The target is a PD(D/E)XK endonuclease domain-containing protein from Bdellovibrionota, or possibly one domain of it: MKIESELTLTKVPYKKLSGKAKETYNFQKVSAMLVDYGFATNWLNVDFESADFIAAHFNGVDIIKVQLKSRITISKKYMGKGKDIYICFPLGDSFCLVSHNKLVQYIGKATDWLKSYSWRKNNGYSAAQPSKKLKELLAKHLL

The starting design is a 64-residue minibinder: SEEEKLRRVEELAAEAVARARRQGNPAIEKLAREILDDIRQGKGDPDEAIAILEAFLNILEALQ

Predicted complex (target, then binder):
């Protein structure tokens, strides 16, 4: 039996990943970053108040329900679930983590998205990247 | 069976509550009690409750 050759490692661009692989990659990165902030996380395979994962702080008080998105997204379905559903999405070289209520407020200040047909009629809005003004408002919510 | 699932919820919730209390985690303790109370009242899905309680136990393990 021959000894197998050593593994060759070649990076794959993120954009070439499947949708499921992108989701897994993003969760793994966000989960690791949240450890630096004192949070442990767990992915949910069931619906828990529209969350993809839970993050709980070692202080025993701070716990959040997080919806992980591949890009900035708001939806009317997250409204009325309380102000503690958090939206997490890639922004710049990091991730933005912000409550949905606050995100809608920033979007209303910085853009016309809440006046769009998509928001008014299809109950949501998503974009590839935020405007400069919106990015400035979100800067303090970067991990 | 449904009875087996309800017993599993009871077991997981008791463990989650006990561990959350030992670690000083009132947030998880409160949520675990709420899930158990809902299931005892016939509210919610036992399969979903099991999955959520297991997630709480995984989090508590990581935090200790």
């Amino acid at each position: 039996m021959k000894i197998e050759s050593e593994l060759t490692l070649t990076k794959v661009p993120y954009k070439k990943l499947s949708g499921k692989a992108k989701e897994t990659y993003n969760f793994q990165k966000v989960s690791a970053m949240l450890v630096d902030y004192g949070f442990a996380t767990n992915w949910l395979n069931v619906d828990f108040e529209s969350a993809d994962f839970i993050a709980a702080h070692f202080n025993g008080v701070d716990i959040i329900k997080v919806q992980l998105k591949s890009r900035i997204t708001i939806s009317k379905k997250y409204m009325g679930k309380g102000k503690d559903i958090y939206i997490c999405f890639p922004l710049g070289d990091s991730f933005c983590l912000v409550s949905h209520n606050k995100l809608v407020q920033y979007i209303g200040k910085a853009t016309d998205w809440l006046k769009s047909y998509s928001w008014r009629k299809n109950n949501g809005y998503s974009a590839a990247q935020p405007s400069k003004k919106l990015k400035e408002l979100l800067a303090k919510h970067l991990l | 069976s449904e009875e087996e699932k309800l017993r599993r919820v009871e077991e997981l919730a008791a463990e989650a509550v006990a561990r959350a209390r030992r670690q000083g985690n009132p947030a998880i303790e409160k949520l675990a009690r709420e899930i158990l109370d809902d299931i005892r009242q016939g509210k919610g899905d036992p399969d979903e409750a099991i999955a959520i309680l297991e997630a709480f136990l995984n989090i508590l393990e990581a935090l200790q």

The site comprises the target's strand residues A40, T41, N42, I54, A56, H57, I63 and K65, and loop residues G38, L44, V46, D47, F48, F58, G60 and V61. The binder meets it with helix 3, the start of helix 2 and the preceding loop. Names such as V46 always denote target residues, while binder residues go by position.

All structures and binding outcomes here are computed, and none has been tested experimentally. Each variant is built from and compared with the reference, the best design so far.

Problem. Would I to K at position 59 be expected to mature affinity?

Solution. No, predicted affinity erodes sharply. In helix 3, this isoleucine rests against T41, N42 and I54. With lysine, no reliable bound arrangement emerges, plausibly because burying a charge here is costly.

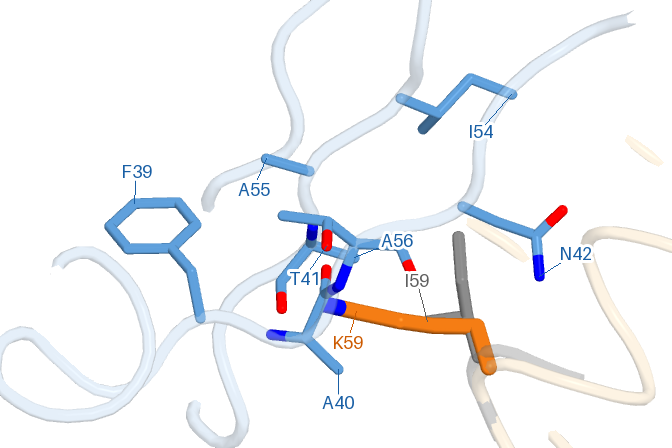
I to K at position 59, overlaid on the reference pose near T41, N42 and I54, with the old side chain gray, the new one orange and target residues blue. Dashes in these pictures mark polar contacts in a single prediction; only those that persist from model to model count as bonds in the text.

Problem. Is the variant with E to Q at position 48 a predicted improvement over the reference?

Solution. No, it is on par. Both side chains lie against V46 from helix 3, suggesting that the negative charge matters little.

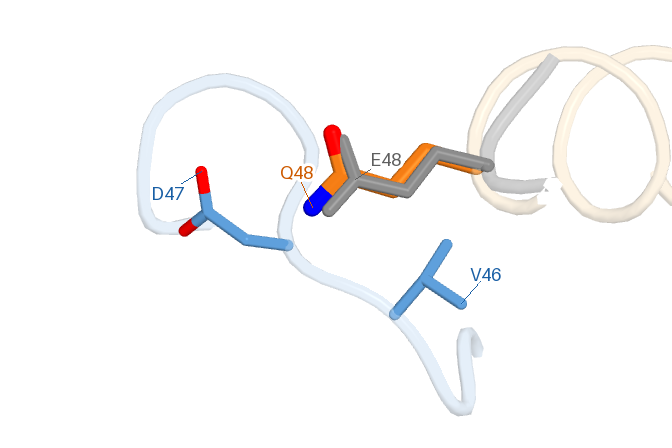
E to Q at position 48, beside V46 and D47.

Problem. What is the verdict on L to Y at position 63?

Solution. Unfavourable, with weaker predicted binding. Near the end of helix 3, leucine contacts A40, A56, H57 and F58. Tyrosine hydrogen-bonds to the backbone of G38, F39 and A40 and touches F39, A40 and F58, but leaves A56 and H57. Position 59 picks up A56. The new bonds apparently cannot make up for leucine's fit.

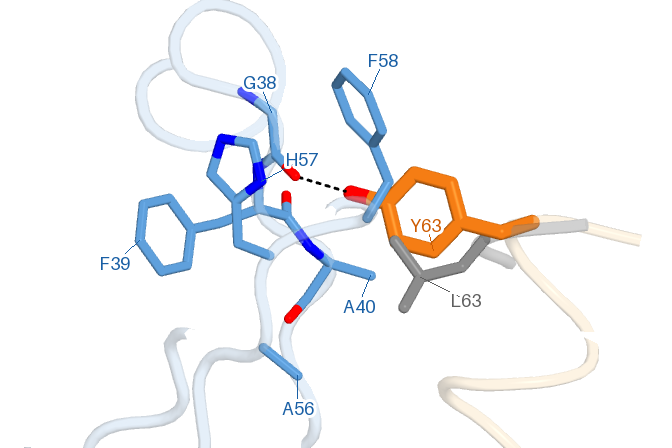
L to Y at position 63, with G38, F39, A40, A56, H57 and F58.

Problem. True or false: the variant with N to Y at position 58 and the reference are predicted to bind about equally.

Solution. False; the variant is predicted to bind worse. Asparagine, in helix 3, only grazes N42, whereas tyrosine presses against it. That added contact does not explain the loss.

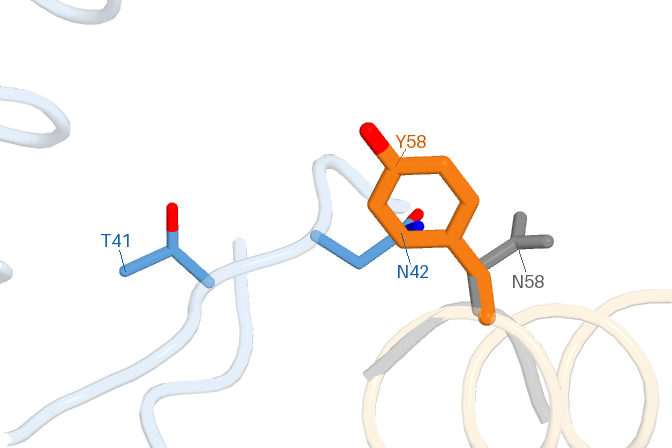
N to Y at position 58, near T41 and N42.

Problem. In what direction, if any, would N to L at position 58 move predicted binding?

Solution. It stays put. Leucine also makes fuller contact with N42, so extra packing against this polar residue seems to earn little.

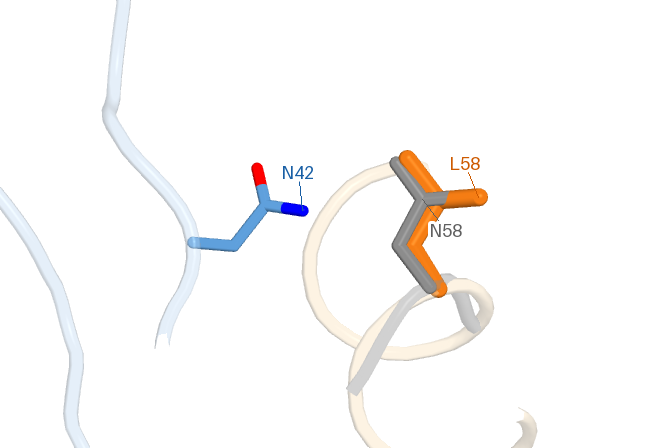
N to L at position 58, beside N42.

Problem. Would E to Y at position 48 count as affinity-maturing?

Solution. No, predicted affinity falls. Glutamate's contact with V46 gives way to tyrosine's with F48. Aromatic rings often pair well, but here that may not repay the loss of V46.

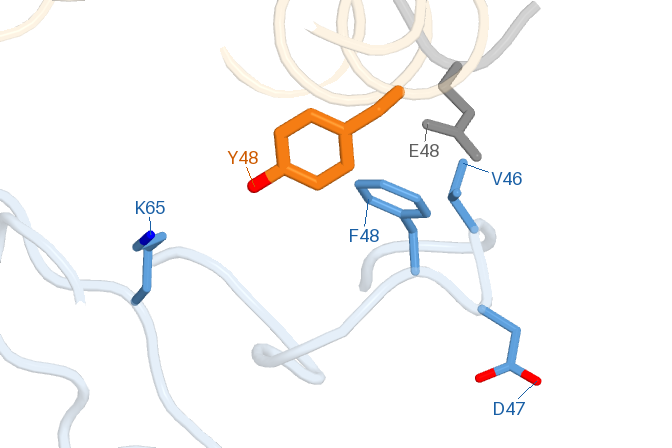
E to Y at position 48, with V46, D47, F48 and K65.

Problem. Does a variant combining P to N at position 26, A to T at 27, A to M at 51 and L to V at 63 improve on the reference?

Solution. No, it is a large predicted step backward. In the reference, position 26 touches G60, while position 27 forms a backbone hydrogen bond with G60 and contacts V61 and I63. Position 51 meets V46, and position 63 spans A40, A56, H57 and F58. The variant has no dependable pose, and no single replacement can be blamed.

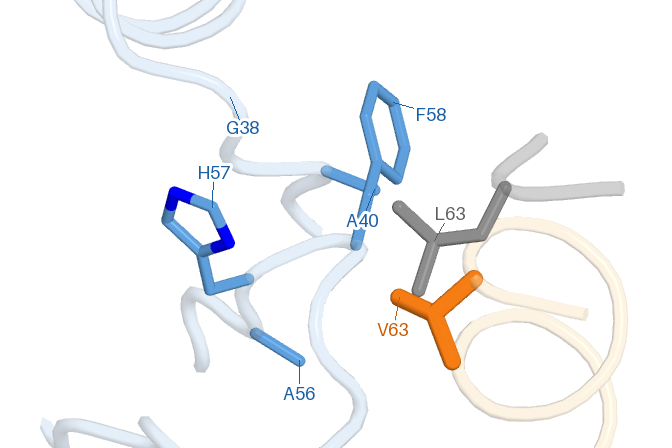
L to V at position 63, with G38, A40, A56, H57 and F58.

Problem. What is the verdict on A to G at position 27, A to I at 55, N to R at 58 and I to M at 59 together?

Solution. Strongly unfavourable, with much weaker predicted binding. Glycine keeps the G60 backbone bond but, lacking a methyl group, loses V61 and I63. Isoleucine at 55 adds L44 to its N42 contact, and arginine only brushes N42. Methionine trades T41 for A55 and A56. Elsewhere, position 35 gains F48 and position 63 loses H57. The individual effects cannot be separated.

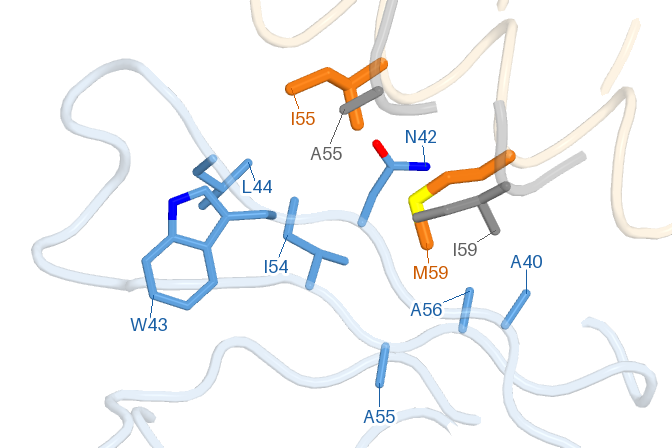
I to M at position 59 and A to I at 55, with A40, N42, L44, I54, A55 and A56.

Problem. True or false: I to M at position 28 leaves predicted binding about equal.

Solution. False; the variant is predicted to bind worse. From helix 2, isoleucine scarcely reaches A56 and I63, while methionine settles against both. The contacts leave the decline unexplained, though immobilising a flexible side chain may carry a cost.

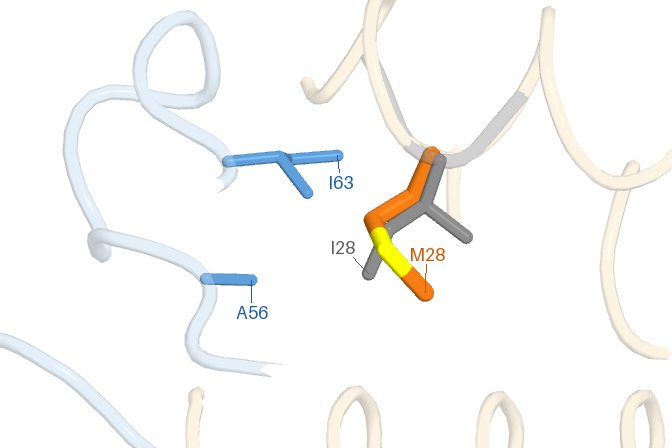
I to M at position 28, near A56 and I63.

Problem. Which way, if any, would I to L at position 59 move predicted binding?

Solution. Upward. Leucine keeps T41, N42 and I54 and adds A40 and A56, although position 63 loses H57. Equally hydrophobic but branched farther from the backbone, it seems to cover these strands better in this setting. This variant becomes the reference.

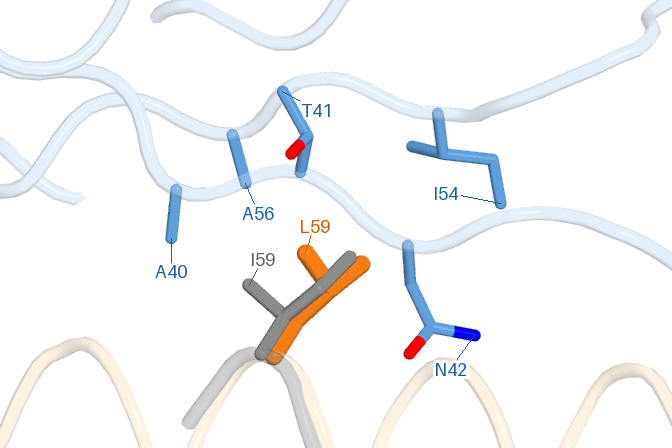
I to L at position 59, with A40, T41, N42, I54 and A56.

Problem. Would L to M at position 31, I to V at 52, F to L at 56 and L to I at 59 together mature affinity?

Solution. Yes, predicted affinity matures. Methionine in helix 2 keeps I63 and adds F48 and K65. In helix 3, valine retains F48 but releases V46, leucine retains I54 but releases F48, and isoleucine gives up only A56. Elsewhere, the loop asparagine at 25 gains a hydrogen bond to the H57 backbone, position 28 engages A56, and position 63 exchanges A56 for H57. The hydrophobic face may fit better as a whole, but no replacement earns individual credit. All four carry into the new reference.

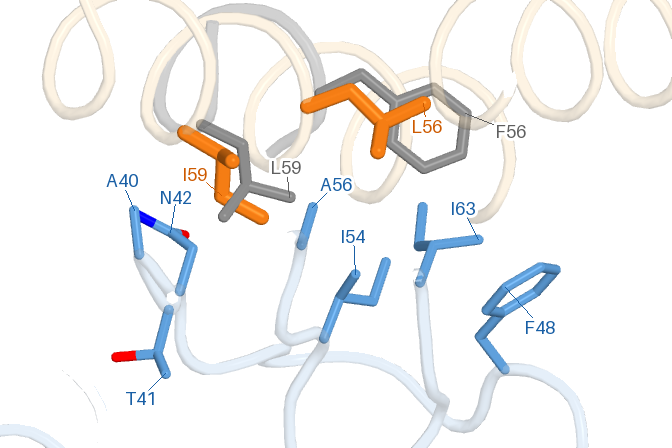
L to I at position 59 and F to L at 56, with A40, T41, N42, F48, I54 and A56.

Problem. Is G to M at position 24 a predicted improvement?

Solution. No, it is level with the reference. This loop glycine skims G60, and methionine merely skims N59 as well. The position seems too peripheral to matter much.

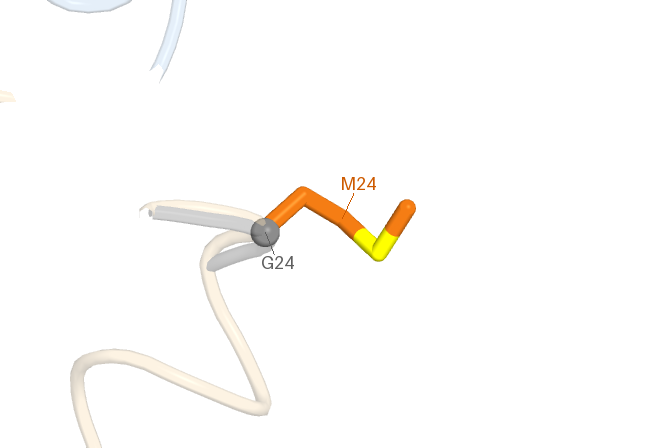
G to M at position 24, with no target residue near enough to draw.

Problem. What is the verdict on E to I at position 48?

Solution. Favourable: predicted binding improves. Isoleucine keeps V46 and adds F48, which position 31 relinquishes. Glutamate and glutamine reach only V46, and tyrosine only F48, so a compact nonpolar side chain bridging both probably suits this hydrophobic loop. The reference has changed since those earlier variants, however. This one now takes its place.

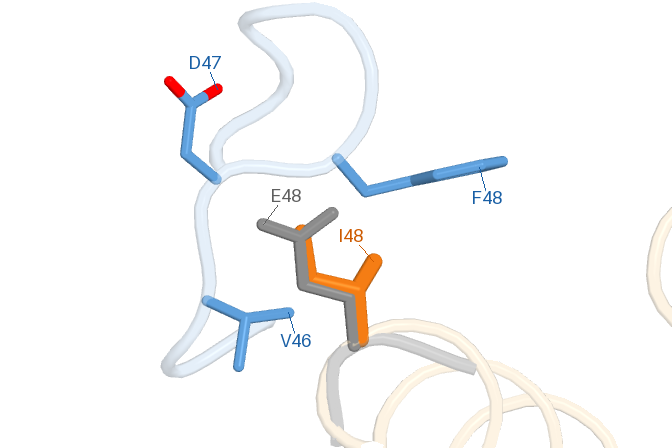
E to I at position 48, with V46, D47 and F48.

Problem. True or false: the variant with I to T at position 59 and the reference are expected to bind about equally.

Solution. False; the variant is predicted to bind far worse. Threonine keeps A40 but loses T41, N42 and I54. Position 63 gains A56, while position 25 loses its bond to H57. Though branched like isoleucine, threonine is probably too small and polar.

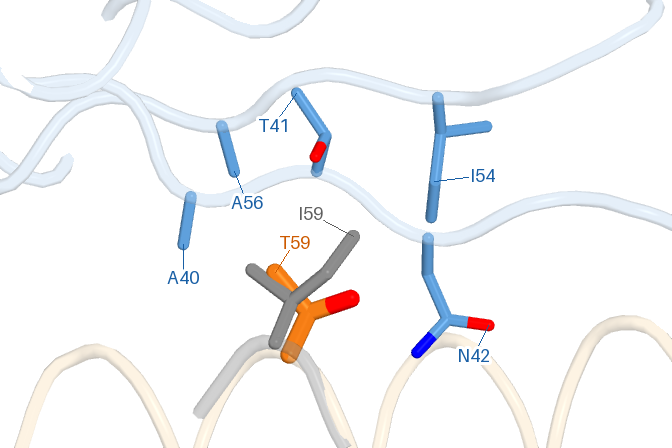
I to T at position 59, with A40, T41, N42, I54 and A56.

Problem. In what direction, if any, would N to E at position 25, A to M at 51, I to L at 59 and L to I at 63 move predicted binding?

Solution. Steeply downward. Glutamate loses the H57 backbone bond, having no side-chain donor, and only grazes H57, F58 and G60. Methionine keeps V46, and leucine adds A56. Isoleucine at 63 holds A40 but loses H57 and F58, while position 56 leaves I54. The losses at 25 and 63 are plausible causes, but neither is isolated.

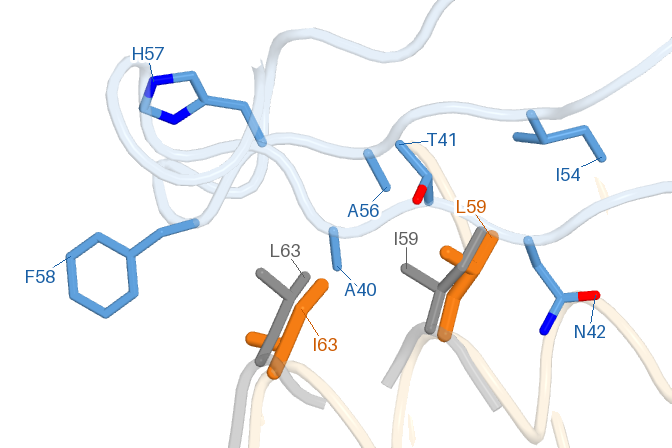
I to L at position 59 and L to I at 63, with A40, T41, N42, I54, A56, H57 and F58.

Problem. Would L to A at position 63 be expected to mature affinity?

Solution. No, predicted affinity drops heavily. Alanine retains F58 but loses A40 and H57. Position 59 gains A56, and position 25 loses its bond to H57. A methyl group seems too short to fill leucine's space.

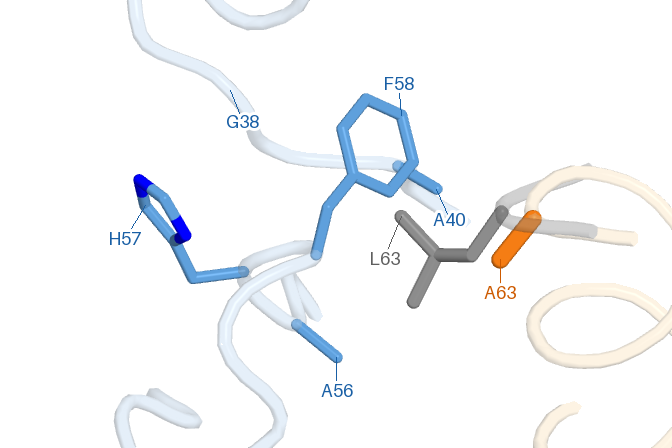
L to A at position 63, with G38, A40, A56, H57 and F58.

The best design overall carries M at position 31, I at 48, V at 52 and L at 56, with position 59 back at its original I. It has a confidently modelled interface and is predicted to bind far better than the start.

Its sequence is: SEEEKLRRVEELAAEAVARARRQGNPAIEKMAREILDDIRQGKGDPDIAIAVLEALLNILEALQ

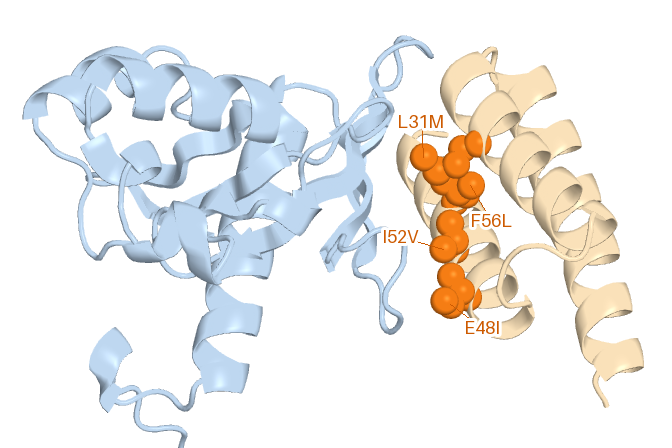
The final complex, with the target pale blue, the binder pale orange and side chains that differ from the start as orange spheres.

For this target, the predictions favor a mostly aliphatic face on helix 3. Position 59 wants isoleucine or leucine across A40, T41, N42 and I54, and position 63 wants leucine against A40, H57 and F58. Isoleucine at 48 bridges V46 and F48. Methionine at 31, valine at 52 and leucine at 56 are supported only as part of a group. The best model also keeps asparagine at 25 bonded to the H57 backbone, and alanine at 27 bonded to G60 and nestled against V61 and I63.

The predictions disfavor lysine or threonine at 59, alanine or tyrosine at 63, tyrosine at 48 or 58, and methionine at 28. Methionine at 24 and leucine at 58 offer no evident gain. Added contact alone is a poor guide here: the modelled site seems to reward nonpolar side chains of the right size and shape.